# Reading an antibody interface on a DUF4440 protein

The starting design is an antibody Fv modelled against the helices and neighbouring loops of a bacterial DUF4440 domain-containing protein.

Target: MEPELILEPGLASLLDELRTLEDLYHAAFPDATLADFDRLVAPGFWETGATGRRYSRVFARQVLAQRPGRPDPGTWQTDQHHLQRVSEDVWLLTYRLRQPGRVTRRMTLWRREAGRWQAVYHQGTVVAG

Starting design: VH: QVQLQESGPGLVKPSQTLSLTCSFSGFSLNSILLFLGWIRQPSGKGLEWLAYINKSNRKNYNPSLKSRLTISKDTSKNQVSLKITSVTAADTAVYFCARLDIEKGLYWGQGTLVTVSS VL: DIQMTQSTSSLSASVGDRVTITCRASQRITKKLAWYQQKPGKAVKLLIYYANKLESGVPSRFSGSGSGTDYTLTISSLQQEDFATYFCQQPSISSSTFGQGTKLEIK

In silico complex, binder last:
């Protein structure tokens, strides 16, 4: 049985904030700079791609560096956002990402330190048929 | 020094389009975390958010007014603009340009009064 | 939508007083709350962000506190230049809402 995920009352503002910061994990938002990445991505960050390959922070940063000025957030759409508290300052954001030719489910672990958010871990999973 | 300067028509007749421009200086629109936008305040009343735009043209409108609002920017001139169509007396207000730092809050211009009157 | 309520629209005080202004959110907002000072004919000024962090250049007599739904702005020793209207706000690009304001007047 599929889960019925309902956003807890009082999280709408935080969800809006974390969705905005998540833009760095969509390849369609090339306007993010290396300074944005360094601001938003924790030093120990790593990620698992939707097919299971693991990527380091260094590699993720290089991928962003190779894409400045590339068009196209318009074909990528996100929905089914859910936000769960893991601890006072650590939050799990999950959502569905629709790309040309595939649908994935995504998670990012966001950590707040001194009022600033950084991504700690990201993972994608292909949605089969 | 962050500076925001509004420019508007002062007086607009009902049913016309209100056009506002904001010139900004002392910062660059160089982060996806920075937005420029508009907030208004009718005389003796509270503040009402209208619209925001960032460097990548992500636009957000107050849903209650969205059908009448258009926000745009011209980065070569360091300007952001707002149009409000089909104005009525209810649109009479002081209009503020503002910079939103999504991690902090708003930095405001001085405001410009726009009166809608026949 | 989250509504911000400042139940006190006007408050009278004297120079030197300790003043507290309150703001309540209709639901929990995770301390992302800002306080602003507005004087007629002047740019609105950010005082406090993230509920309790003082903006650069703001006098230390201003402080903020609160969590969940209840937030306060405190002026520890009121100065003549502090007579103004104070607004709370939860900053957001898609649902930014302001309190109605609290006007601080000379007693």
């Amino acid at each position: 049985m599929e889960p019925e995920l309902i956003l807890e009352p009082g999280l709408a503002s935080l969800l809006d904030e974390l969705r905005t910061l998540e833009d760095l994990y969509h390849a369609a938002f090339p306007d993010a700079t290396l300074a944005d990445f360094d601001r938003l991505v924790a030093p120990g960050f790593w990620e698992t791609g939707a097919t299971g390959r693991r990527y380091s922070r260094v590699f993720a940063r290089q991928v962003l560096a190779q894409r400045p000025g590339r068009p196209d957030p318009g074909t990528w759409q996100t929905d089914q956002h859910h936000l769960q508290r893991v601890s006072e300052d650590v939050w799990l954001l999950t959502y569905r990402l629709r790309q040309p030719g595939r649908v994935t489910r995504r998670m990012t672990l966001w950590r707040r330190e001194a009022g600033r958010w950084q991504a700690v871990y990201h993972q994608g999973t292909v949605v089969a048929g | 020094q962050v500076q925001l300067q509004e420019s508007g028509p002062g007086l607009v007749k009902p049913s016309q389009t209100l056009s506002l421009t904001c010139s900004f200086s002392g910062f660059s629109l160089n982060s996806i975390l920075l937005f420029l936008g508009w907030i208004r305040q009718p005389s003796g009343k509270g503040l009402e958010w209208l619209a925001y735009i960032n460097k990548s043209n992500r636009k957000n409108y107050n849903p209650s007014l969205k059908s009448r609002l258009t926000i745009s920017k011209d980065t070569s001139k360091n300007q952001v603009s707002l149009k409000i169509t089909s104005v009525t007396a209810a649109d009479t207000a002081v209009y503020f340009c503002a910079r939103l730092d999504i991690e902090k809050g708003l930095y405001w211009g001085q405001g410009t009064l726009v009166t809608v009157s026949s | 939508d989250i509504q911000m309520t400042q139940s006190t629209s006007s408050l009278s005080a004297s120079v030197g007083d300790r003043v507290t202004i309150t703001c309540r959110a209709s639901q929990r907002i995770t301390k992302k709350l800002a306080w602003y000072q507005q004087k007629p004919g002047k740019a609105v000024k950010l005082l406090i962000y993230y509920a309790n962090k003082l903006e650069s250049g703001v006098p230390s007599r201003f402080s903020g506190s609160g969590s969940g739904t209840d937030y306060t702005l405190t002026i520890s020793s009121l100065q003549q230049e502090d007579f103004a209207t104070y607004f709370c706000q939860q900053p957001s690009i898609s649902s930014s809402t302001f309190g109605q304001g609290t006007k601080l007047e000379i007693k």

Numbering runs sequentially along each chain, and antibody residues are marked heavy or light. Heavy I32 and L33 cover a patch around target L24 and L40. Salt bridges join heavy R58 to target D23, heavy E103 to target R39 and R116, and light K32 to target E17. Every structure and binding verdict here is computed, not measured.

## The first loop of each chain

Light I29 has no lasting contact with the target. What does light I29T do?

Prediction: Binding stays about the same. Threonine also makes no lasting contact, which probably explains the indifference.

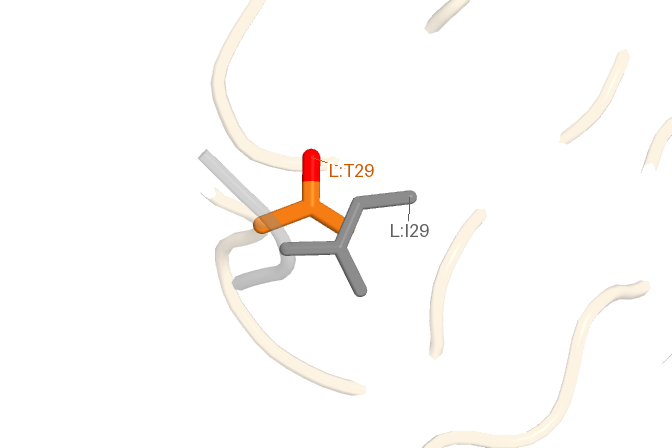
Light I29T, with the old side chain (gray) overlaid on the new pose (side chain in orange) and no target residues (blue in other close-ups) near enough to draw. Dashes in these pictures mark polar contacts in a single prediction; the text counts only contacts that most of the models share.

Heavy I32 rests against target L24, A32 and D36, while light K32 pairs with target E17. How does heavy I32H/light K32R fare?

Prediction: This variant binds far more weakly than the start. It cannot be placed reliably on the target. Polar histidine may suit the patch poorly, but either change could be responsible.

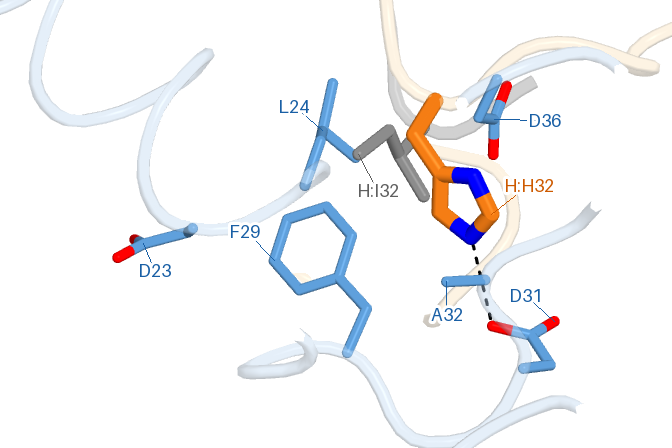
Heavy I32H among target L24, A32 and D36.

Light T30 only grazes target L14 and R112. What happens with light T30D?

Prediction: It binds more tightly and becomes the running best. The aspartate forms salt bridges with target R85 and R112, so matching a positive patch is the likely benefit. Heavy I32, F35 and I102 also gain contacts with target L40, T20 and E17, respectively.

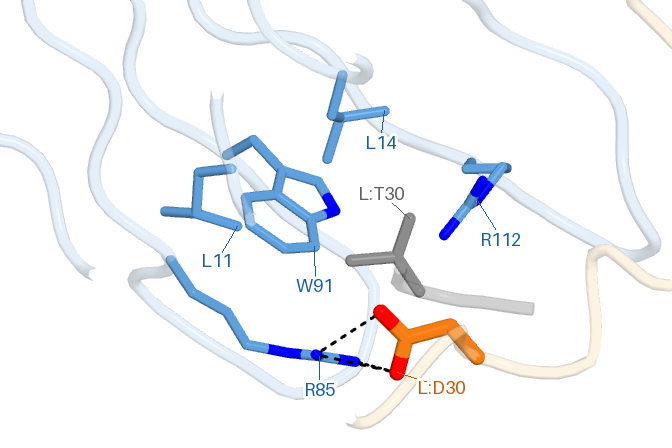
Light T30D with target L14, R85, W91 and R112.

## The heavy loops along the target helices

Heavy R58 lies against target T20 and pairs with target D23. Does heavy R58M make a difference?

Prediction: Binding is on a par with the running best, so arginine stays. The pose shifts and methionine meets target L24. New nonpolar contacts may offset the lost salt bridge.

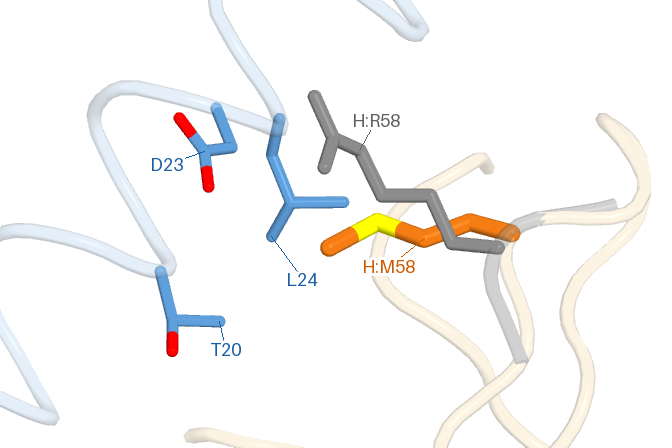
Heavy R58M near target T20, D23 and L24, with the old binder overlaid on the new pose.

Heavy I102 leans on target E17. What follows from placing a positive charge there with heavy I102K?

Prediction: The antibody binds far more weakly. Lysine does form a salt bridge with target E17, but light D30 loses its bridge to target R85, and heavy E103 its hydrogen bond to the target W117 backbone. The new pair may not repay the cost of stripping water from lysine and unsettling other contacts.

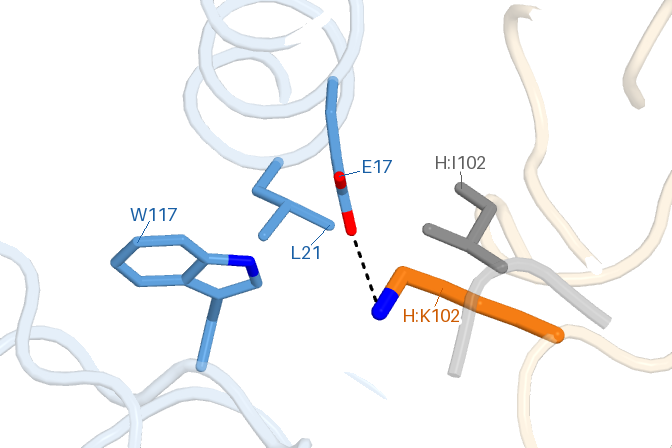
Heavy I102K beside target E17, L21 and W117.

Heavy L33 touches target R39 and L40, and heavy R58 meets target T20 and D23. What about heavy L33Q/R58T?

Prediction: Binding is much weaker, and no dependable pose emerges. Since methionine is tolerated at heavy 58, losing the nonpolar leucine is a plausible cause, though neither change is tested alone.

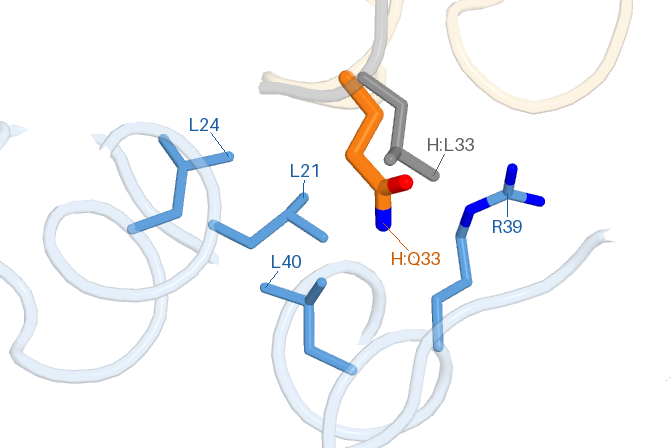
Heavy L33Q with target L21, L24, R39 and L40.

Heavy N54 just brushes target T20. How does the larger side chain of heavy N54Y do?

Prediction: It binds more weakly than the running best. Tyrosine settles against target T20, but heavy R58 loses that contact, and light S94 loses its hydrogen bond to target D16. The ring may displace more useful interactions than it adds.

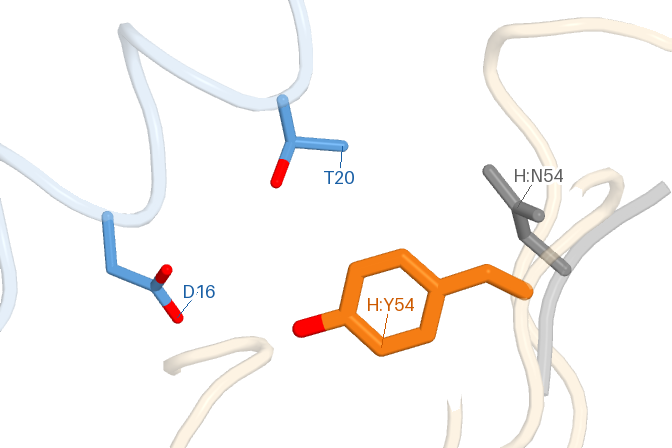
Heavy N54Y near target D16 and T20.

Heavy S56 touches target D31, and heavy R58 still contacts target T20 and D23. Where does heavy S56P/R58E land?

Prediction: The pair weakens binding. Both new residues touch target F29, but the glutamate sits near the negative target D23. Repulsion is a reasonable explanation, although proline's backbone constraint could also contribute.

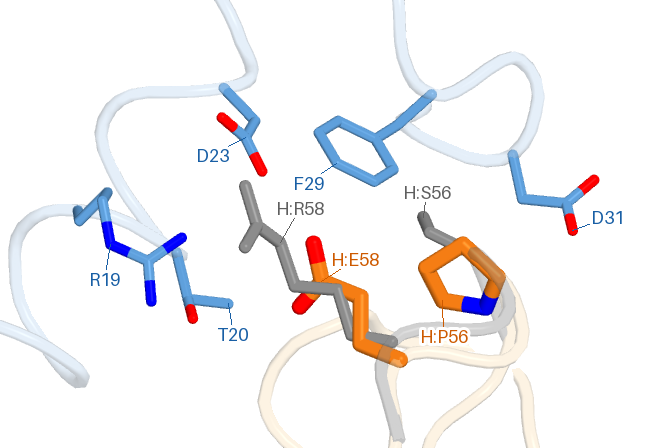
Heavy S56P/R58E with target T20, D23, F29 and D31.

## The third light loop and the leucine patch

Light S92 hydrogen-bonds to target S13. What does light S92R bring?

Prediction: Binding hardly moves, and serine is kept. Arginine bonds to the target S13 backbone and pairs with target E17, while heavy-chain contacts with target E17, T20 and L40 disappear. The gains and losses seem to cancel.

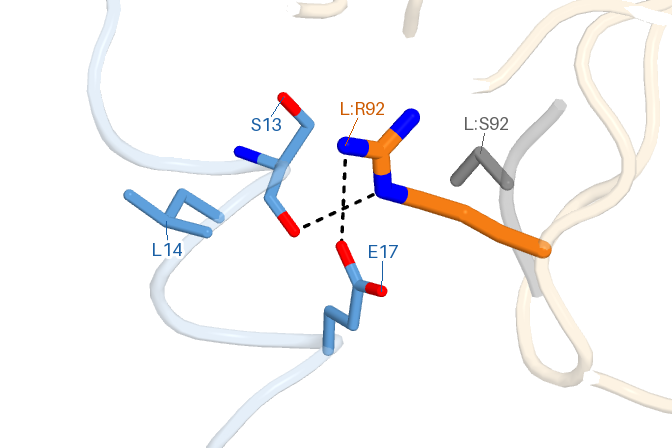
Light S92R beside target S13, L14 and E17.

Heavy I32 sits against target L24, D36 and L40, with a backbone hydrogen bond to that aspartate. Does rearranging the same atoms, as in heavy I32L, matter?

Prediction: This variant binds more tightly, and the change joins light T30D in the running best. Leucine keeps those contacts and adds target L21 and D23, suggesting that its shape fills the site better. Heavy K55 also gains a salt bridge to target D36, and heavy I102 reaches target L21.

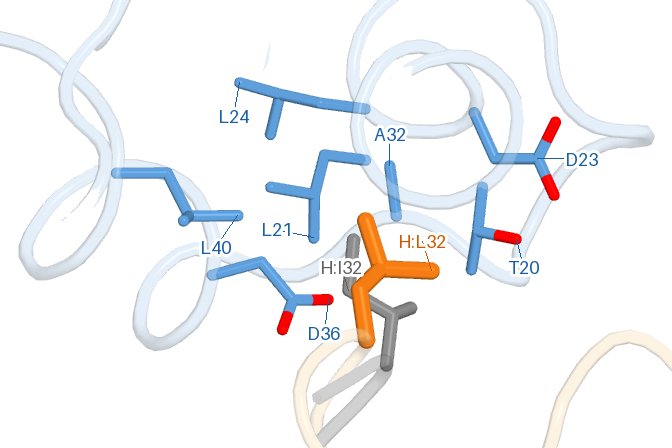
Heavy I32L among target L21, D23, L24, D36 and L40.

Light S92 retains its hydrogen bond to target S13. How does light S92N compare?

Prediction: Binding is essentially unchanged, and serine remains. Asparagine touches target S13 without the hydrogen bond, so that bond probably contributes little.

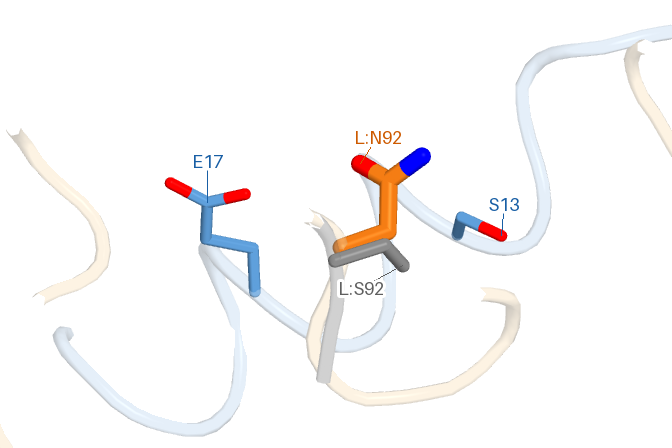
Light S92N near target S13 and E17.

## Across the heavy-chain surface

Heavy D101 makes no consistent target contact. What is the effect of removing its charge with heavy D101I?

Prediction: The variant binds about as tightly and is not kept. Isoleucine also fails to engage the target, which likely limits its influence.

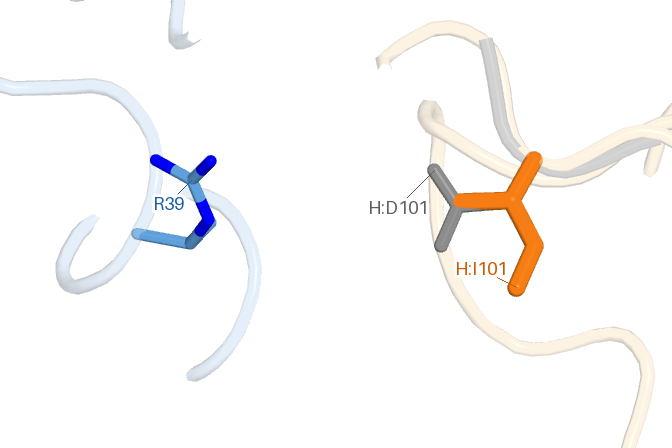
Heavy D101I with target R39.

Heavy S56 now hydrogen-bonds to target D31. What does the extra methyl group of heavy S56T do?

Prediction: Binding holds level, leaving the running best in place. Threonine bonds to target D23 instead, apparently an even trade.

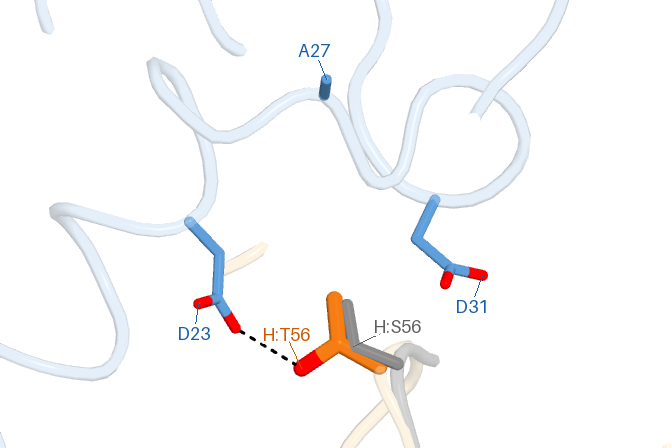
Heavy S56T near target D23, A27 and D31.

Heavy L32 contacts target L21, D23, L24, D36 and L40, while heavy N60 has no regular target partner. What comes of heavy L32Y/N60F?

Prediction: Together they bind more tightly, and both are carried forward. Tyrosine gives up target L21 but touches target A32 and hydrogen-bonds to target D31. Phenylalanine lies against target D16 and T20. Either ring, or both, could account for the gain.

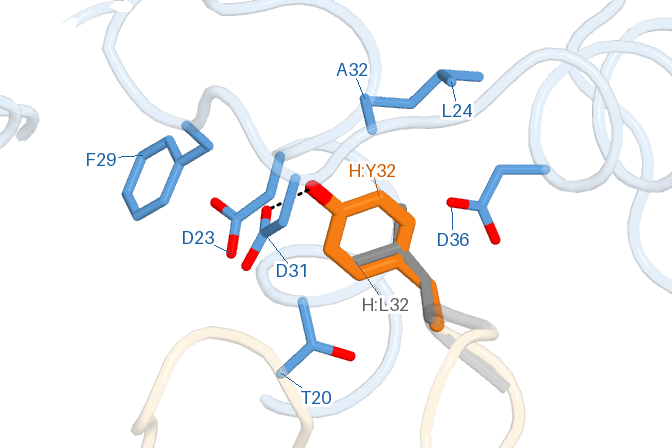
Heavy L32Y among target D23, L24, D31, A32 and D36.

## What this target wants

The best design overall carries light T30D and heavy I32Y/N60F relative to the start. It is predicted to bind far more tightly, with a confidently modelled interface.

Final design: VH: QVQLQESGPGLVKPSQTLSLTCSFSGFSLNSYLLFLGWIRQPSGKGLEWLAYINKSNRKFYNPSLKSRLTISKDTSKNQVSLKITSVTAADTAVYFCARLDIEKGLYWGQGTLVTVSS VL: DIQMTQSTSSLSASVGDRVTITCRASQRIDKKLAWYQQKPGKAVKLLIYYANKLESGVPSRFSGSGSGTDYTLTISSLQQEDFATYFCQQPSISSSTFGQGTKLEIK

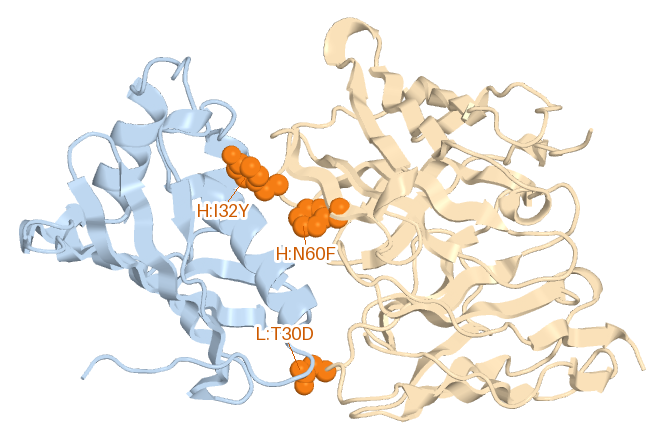
The final complex, with the target pale blue, the binder pale orange and side chains that differ from the start as orange spheres.

The predictions favor an acidic residue at light 30, facing target R85 and R112. Around target L24 and L40, they favor large, mostly nonpolar side chains: leucine retained at heavy 33, and at heavy 32 either leucine or, better, tyrosine accompanied by heavy F60. Heavy I102 is best left nonpolar, while heavy K55, heavy E103 and light K32 supply salt bridges. Light 29, light 92, heavy 56 and heavy 101 tolerate the single changes tried.

The predictions argue against lysine at heavy 102 and tyrosine at heavy 54. Histidine at heavy 32, glutamine at heavy 33 and glutamate at heavy 58 also look risky, though each appears only in a pair. Judge any new contact alongside those it displaces.